User: The site on this bacterial four helix bundle protein mixes exposed hydrophobic side chains with polar loop backbone and several acidic groups. How can an antibody Fv cover the greasy parts while giving the polar ones suitable partners?

Target: MNQNQKSYVFTDLIVWQKAHKLTLIVYSITQSLPHEEIYSLTSQFRRSAISVPANIAEGFRRKGKFDKLKFLNYAQGSLEETRYYAILSKDLGYVDFNMLDLLSESITEVSFLLNSYSSTIAKNDYKSSSNFS

Starting Fv: VH: QVQLVQSGAEVKKPGSSVKVSCKASGGSINNKLVSWVRQAPGQGLEYLGEVLPIVGTTNYNKKFKGRVTITADKSTSTAYMELSSLRSEDTAVYYCARLYYVFPRGKKPKDYWGQGTMVTVSS VL: DVVMTQSPLSLPVTLGQPASISCRSSQSFLNSDEASAINWFQQRPGQSPRRLIYKLSKRFSGVPDRFSGSGSGTDFTLKISRVEAEDVGVYYCMQNWKRQPTFGQGTKLEIK

This is the structural model for those sequences.
């Protein structure tokens, strides 16, 4: 009996893998924040970071170019929100400039990969219903 | 409290490599940067690189390009530093340290250092 | 590479007297973000190093308030207001701007 073959899942996407790693870094940092931030900076920072790989994953299963690009645009928005919380964490004195630099490098890498992946989707002229809505 | 325990002293020949381990006890290093610093006999301190074990992200001193590899094993809370193509000037004590980069308000940060590992490179 | 140059390299001090260690960088640290890269470490005889000062002037956990850091531009200073016997050791300045840390060559503090 043959198993079902799935040749391709969202976890194969390099952009998703890097966004997931960024999310883990944010969890590492926010685990050390003061308890007073639990329902403010900690919550917001984690929410925005999670949204990046979550939107990538959702766009992966969408049919049609424009719907895929919409979710990748949402991921970019969440990524910039995450950049803001990284800056805020440094300005509030919770992290030093070196940790901000590490976060910024990770965020910039994800942004580059998001742009590259979005460009590939925008350029492709798919003839099948699975690639266009 | 967290203690960092390093592997024992090593004697190596030029051209070989060495891998030093740094194991956390009494706590985890997975969510903290682990840095490696060396000190040649009678000399000052020199940064080698660092790793964030939860994701494996590394940073290296550009001086050691290609010769230093830093890794971590999350399941054992152990970081590793491997230095290849050893030369006599690599003779030093090698330290690991968990350096504190997240500074909660109202708390002073605390670093943890390993005991050091002497690596001697001689023919 | 940013070169950190310490002076003096040897500092004999009478017990109970102040001590001052200078560190000069080859790169200017012009604003508070850049200056926050300045750290000071102590290494007592036979021990691992420990961090004394971070972010230019802030003391690390367990560091007595007789230690203070200051400076700007290219010139940075560690001061000990009253030297105690436990302060014997080698002191290093360090900059860690853009995650490429470099240390000064060290200042050996001794009780004379």
């Amino acid at each position: 009996m043959n198993q079902n073959q799935k040749s391709y899942v969202f976890t194969d996407l390099i952009v998703w893998q890097k966004a997931h790693k960024l999310t883990l870094i944010v969890y590492s940092i926010t685990q050390s924040l003061p308890h007073e931030e639990i329902y403010s900076l900690t919550s917001q920072f984690r929410r925005s970071a999670i949204s990046v790989p979550a939107n990538i994953a959702e766009g992966f299963r969408r049919k049609g170019k424009f719907d895929k690009l919409k979710f990748l645009n949402y991921a970019q928005g969440s990524l910039e929100e995450t950049r803001y919380y990284a800056i805020l964490s440094k300005d509030l004195g919770y992290v030093d400039f070196n940790m901000l630099d590490l976060l910024s490098e990770s965020i910039t890498e994800v942004s580059f990969l998001l742009n590259s992946y979005s460009s590939t989707i925008a350029k492709n002229d798919y003839k099948s219903s699975s690639n266009f809505s | 409290q967290v203690q960092l325990v390093q592997s024992g002293a090593e004697v190596k020949k030029p051209g070989s490599s060495v891998k030093v381990s740094c194991k956390a006890s009494g706590g985890s290093i997975n969510n903290k940067l682990v840095s490696w610093v060396r000190q040649a006999p009678g000399q000052g301190l020199e940064y080698l690189g660092e790793v964030l074990p939860i994701v494996g992200t590394t940073n290296y001193n550009k001086k050691f390009k290609g010769r230093v590899t830093i890794t971590a094993d999350k399941s054992t809370s152990t970081a590793y530093m491997e230095l290849s193509s050893l030369r006599s000037e690599d003779t030093a004590v090698y330290y690991c340290a968990r350096l504190y980069y997240v500074f909660p308000r109202g708390k002073k940060p605390k670093d943890y250092w390993g005991q050091g590992t002497m690596v001697t490179v001689s023919s | 590479d940013v070169v950190m140059t310490q002076s003096p390299l040897s500092l004999p001090v009478t017990l109970g007297q102040p001590a001052s260690i200078s560190c000069r960088s080859s790169q200017s640290f012009l604003n508070s973000d850049e200056a926050s890269a300045i750290n000071w470490f102590q290494q007592r005889p036979g021990q691992s190093p420990r961090r004394l000062i971070y972010k230019l002037s802030k003391r690390f956990s367990g560091v007595p308030d007789r230690f203070s850091g200051s400076g700007s531009g290219t010139d940075f200073t560690l001061k000990i207001s009253r030297v105690e016997a436990e302060d014997v050791g080698v002191y290093y300045c360090m900059q860690n701007w853009k995650r490429q840390p470099t240390f000064g060559q060290g200042t050996k503090l001794e009780i004379k």

Advisor: Comparing candidates with the template, the best design so far, gives clues. All structures and binding effects here are computed, and none is measured. H: and L: mark the antibody's heavy and light chains, and target residues have no prefix. Numbering is sequential along each chain, not by an antibody scheme.

User: What does N to D at position L:96 do?

Advisor: L:N96, in CDR-L3, hydrogen bonds to N98 through both backbone and side chain. Predicted binding is essentially unchanged, so the template stays. Aspartate keeps both bonds, probably because it has nearly the same shape and also accepts hydrogen bonds.

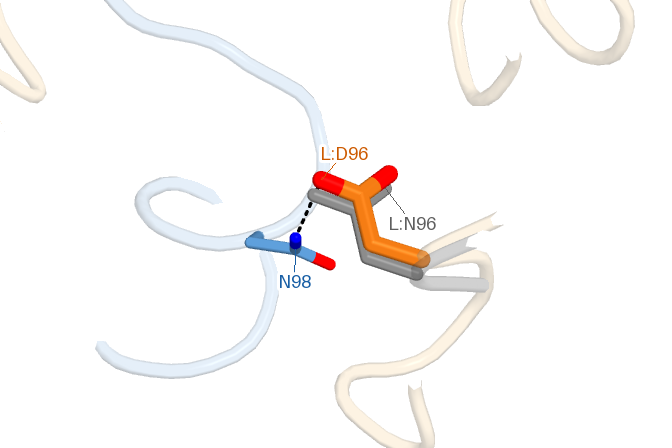
N to D at L:96 beside N98, with the old side chain gray, the new one orange and the target blue. These views use one predicted model apiece and draw its polar contacts as dashes; a bond that most other predictions lack is treated as absent in the text.

User: And K to Q at position H:32?

Advisor: H:K32, in CDR-H1, hydrogen bonds to S32. The swap is favored by the calculation and enters the template. Glutamine makes no lasting target contact, while H:R105 now rests against Y94. Shedding a charge that lacks an acidic partner may help, but the contacts offer no clear explanation.

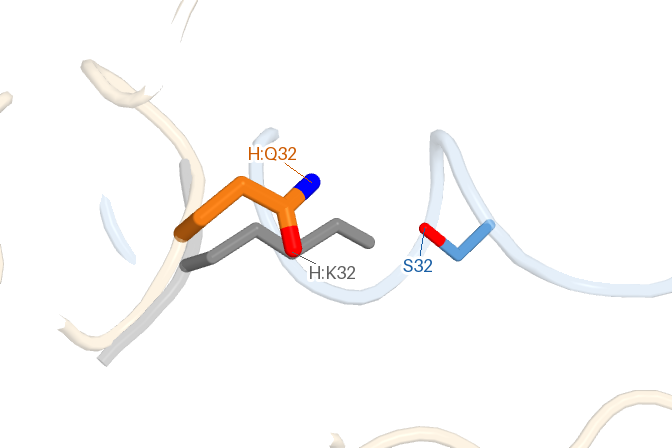
K to Q at H:32, with S32.

User: What about N to H at position H:31?

Advisor: H:N31 lies against S28, bonds to it through the backbone, and hydrogen bonds to Q31. Predicted binding is improved, and the swap is kept. Histidine hydrogen bonds to S28 and packs against both residues, suggesting that a polar ring covers this helix surface better. H:R105 also trades its Y94 contact for a salt bridge with E36.

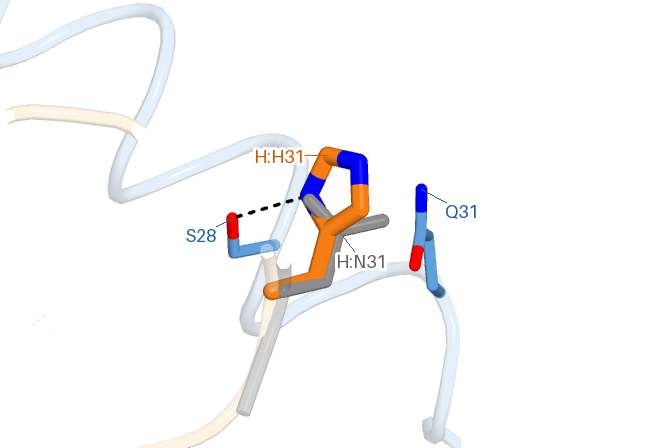
N to H at H:31, with S28 and Q31.

User: How does R to L at position L:99 fare?

Advisor: L:R99, in CDR-L3, forms salt bridges with D101 and E105, touches N98 and L102, and makes a backbone hydrogen bond to N98. This candidate is far less likely to bind, by the model, and is dropped. No reliable bound arrangement emerges, plausibly because leucine cannot pair with either acid.

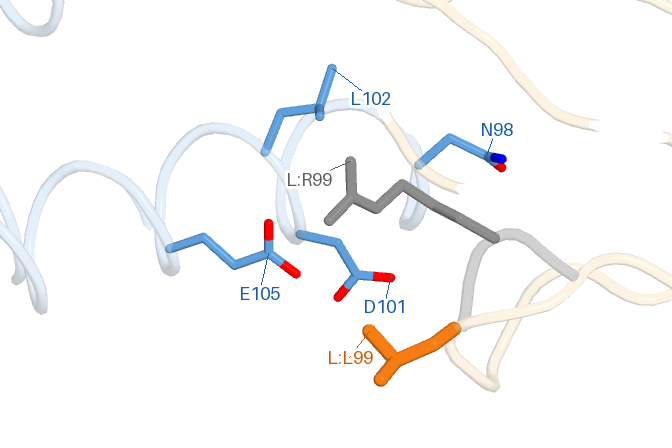
R to L at L:99, with N98, D101, L102 and E105.

User: What happens with V to F at position H:55?

Advisor: H:V55, in CDR-H2, nestles against K21, L24 and I25. Predicted binding is greatly reduced, so valine stays. The model cannot place the antibody with confidence, leaving the new contacts unknown. A rigid ring may fit poorly where compact valine sits.

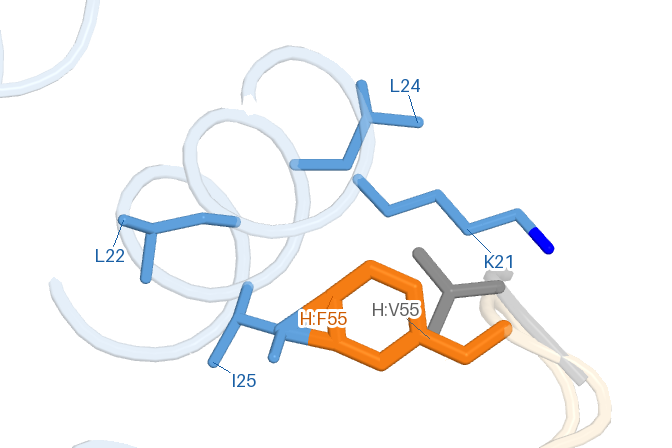
V to F at H:55, with K21, L22, L24 and I25.

User: Suppose F to E at position H:103 comes with R to F at position H:105?

Advisor: Both sit in CDR-H3. H:F103 shares a backbone hydrogen bond with Y94 and lies over Y94, V95 and D96. H:R105 touches P34 and pairs with E36. The candidate is disfavored by the calculation and set aside. The backbone bond and P34 contact survive, but the packing at H:103 and the salt bridge vanish. Either loss could be responsible.

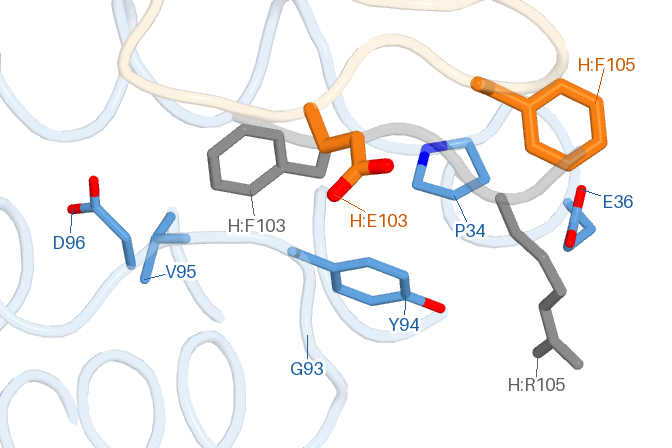
F to E at H:103 and R to F at H:105, with P34, E36, Y94, V95 and D96.

User: What about Y to H at position H:101 with W to L at position L:97?

Advisor: H:Y101 contacts M99, and L:W97 contacts F97. This candidate is more likely to bind, by the model, and becomes the template. Histidine packs against D96, N98 and M99, hydrogen bonding to D96 through backbone and side chain. Leucine still touches F97. L:R99 adds packing against D101, though it and L:N96 lose their backbone bonds to N98. The D96 bonds are a plausible source of the gain, but neither swap is tested alone.

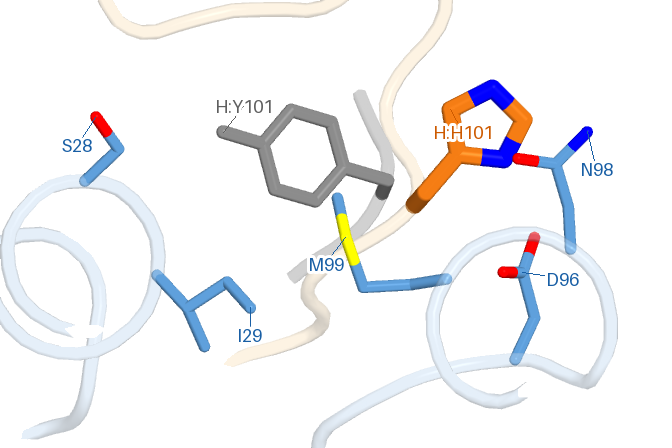
Y to H at H:101, with D96, N98 and M99.

User: And D to V at position L:33?

Advisor: L:D33, in CDR-L1, forms a salt bridge with K90 and touches F97, but sits near the similarly charged D91. Predicted binding is reduced, so aspartate remains. Valine keeps only the F97 contact, and L:R99 loses its bridge to D101. Pairing with K90 seems to outweigh any repulsion from D91.

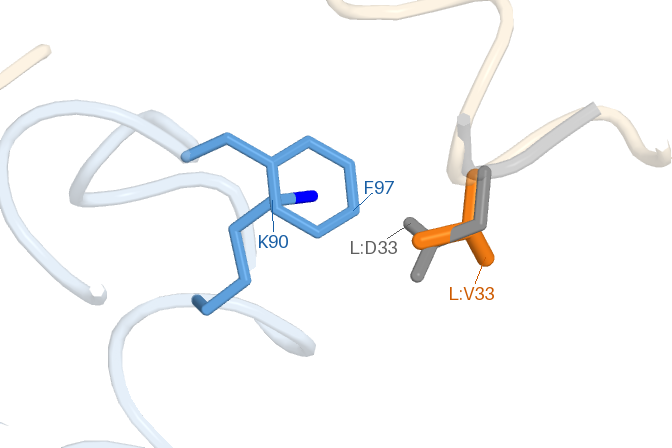
D to V at L:33, with K90 and F97.

User: What does V to L at position H:102 do?

Advisor: H:V102 rests against I29 and S32. The calculation disfavors the swap, and the template stands. Leucine keeps those contacts and also reaches V95 and M99, so lost contacts are not the explanation. Its extra length may strain the loop's fit.

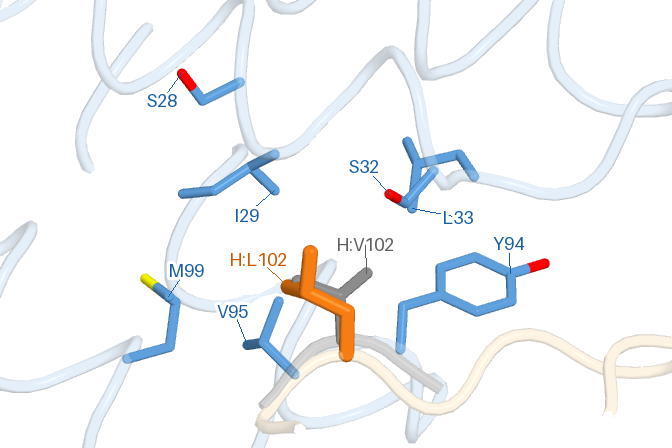
V to L at H:102, with I29, S32, V95 and M99.

User: How about V to Y at position H:102 plus R to H at position H:105?

Advisor: H:V102 touches I29 and S32, while H:R105, in this comparison, pairs with E37 and hydrogen bonds to Y94. The candidate is less likely to bind, by the model, and neither swap is kept. Tyrosine touches only S32, and histidine lies against P34 and Y94 without arginine's polar bonds. Excess bulk at H:102, lost charge at H:105, or both could matter.

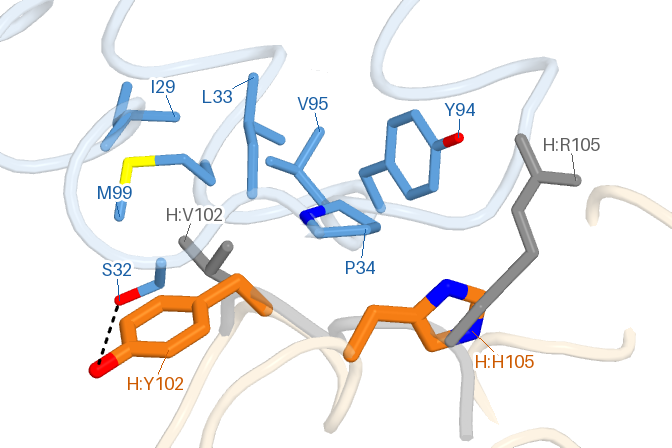
V to Y at H:102 and R to H at H:105, with I29, S32, P34 and Y94.

User: What follows from L to F at position H:33 with Y to H at position H:100?

Advisor: H:L33 packs against M99 and L102, while H:Y100 only grazes D96. Predicted binding is sharply reduced, and the pair is discarded. Both new residues keep those contacts. Elsewhere, H:L52 leaves I25 and L:N96 gains a hydrogen bond to N98. These modest shifts do not explain so large a drop, and neither swap can be singled out.

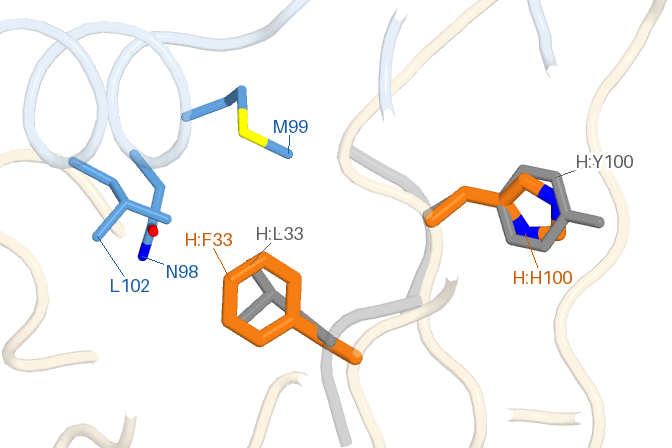
L to F at H:33 and Y to H at H:100, with N98, M99 and L102.

User: And Y to T at position H:100 with P to S at position H:104?

Advisor: H:Y100 skims D96, and H:P104 only brushes the target's S32, L33, P34 and Y94. The pair is favored by the calculation and joins the template. Threonine remains marginal to the interface, serine settles against P34, and L:N96 gains a hydrogen bond to N98. CDR-H3 may seat better without the rigid proline or the bulky tyrosine, though their effects cannot be separated.

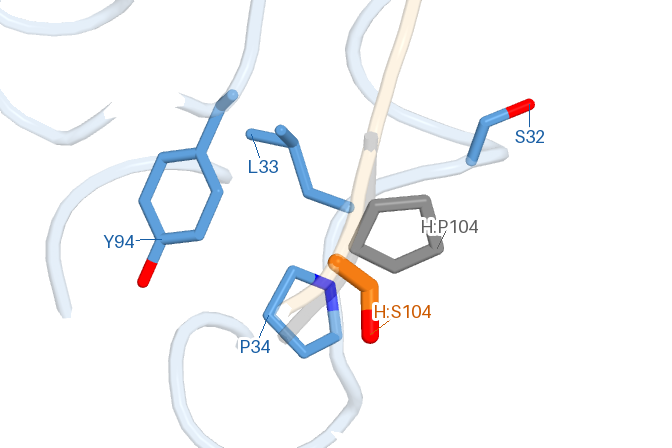
P to S at H:104, with target residues S32, L33, P34 and Y94.

User: What about V to W at position H:55?

Advisor: H:V55 still sits against K21, L24 and I25. Predicted binding is reduced, so valine is retained. Tryptophan keeps that packing and adds hydrogen bonds to K21, L24 and S28, but H:L52 loses I25 and H:V102 loses I29. A large ring probably disturbs the surrounding fit. Size cannot be the whole story, since the smaller phenylalanine is more strongly disfavored, albeit on an earlier template.

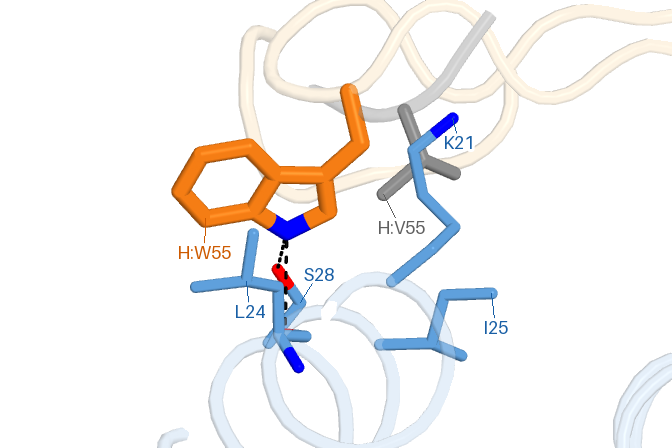
V to W at H:55, with K21, L24, I25 and S28.

User: How does S to D at position H:104 compare?

Advisor: H:S104 touches P34. Predicted binding is about unchanged, and the template keeps serine. Aspartate holds the same contact, while H:V102 reaches V95 and M99 and H:R105 bonds to the backbone of the target's L92. The position seems to accept either small polar residue.

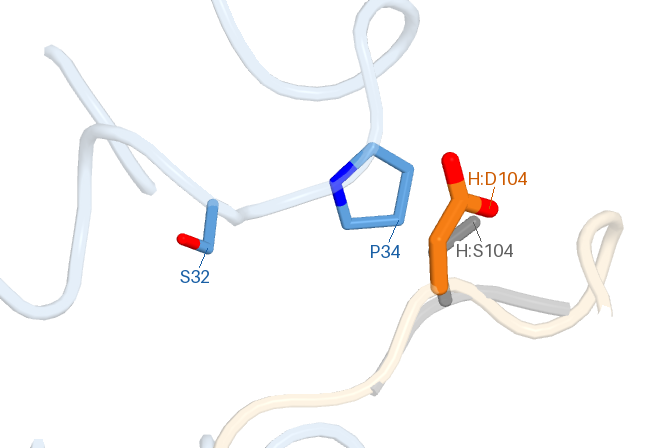
S to D at H:104, with S32 and P34.

User: Which design comes out best overall?

Advisor: It is the template carrying H:H31, H:Q32, H:T100, H:H101, H:S104 and L:L97. Its predicted binding is greatly improved over the start, and its interface is modelled with confidence.

Final Fv: VH: QVQLVQSGAEVKKPGSSVKVSCKASGGSINHQLVSWVRQAPGQGLEYLGEVLPIVGTTNYNKKFKGRVTITADKSTSTAYMELSSLRSEDTAVYYCARLTHVFSRGKKPKDYWGQGTMVTVSS VL: DVVMTQSPLSLPVTLGQPASISCRSSQSFLNSDEASAINWFQQRPGQSPRRLIYKLSKRFSGVPDRFSGSGSGTDFTLKISRVEAEDVGVYYCMQNLKRQPTFGQGTKLEIK

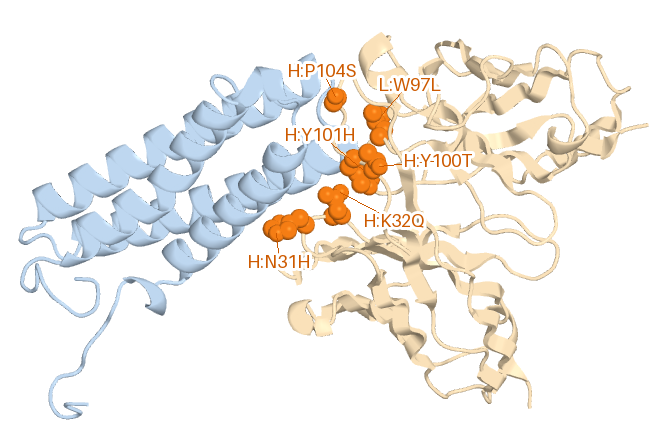
The whole final complex, with the target pale blue, the binder pale orange and side chains that differ from the start as orange spheres.

User: So what does this target want from a binder?

Advisor: The predictions favor compact hydrophobic side chains against the helices: valine at H:55 for K21, L24 and I25, and valine at H:102 for I29 and S32. Leucines at H:52, H:33 and L:97 cover I25, the M99 and L102 patch, and F97, respectively.

They also favor partners for the polar surface. Histidine at H:31 meets S28 and Q31. Along the target's loop, H:H101 bonds to D96, H:F103 pairs with the Y94 backbone while packing against D96, and either asparagine or aspartate at L:96 serves N98. A small polar residue suits H:104.

The favored charges are complementary: L:R99 for D101 and E105, L:D33 for K90 and, less certainly because it changes only in paired swaps, H:R105 for E36 or E37. The predictions argue against removing these charges or enlarging the two valines, even when a bigger side chain touches more of the target.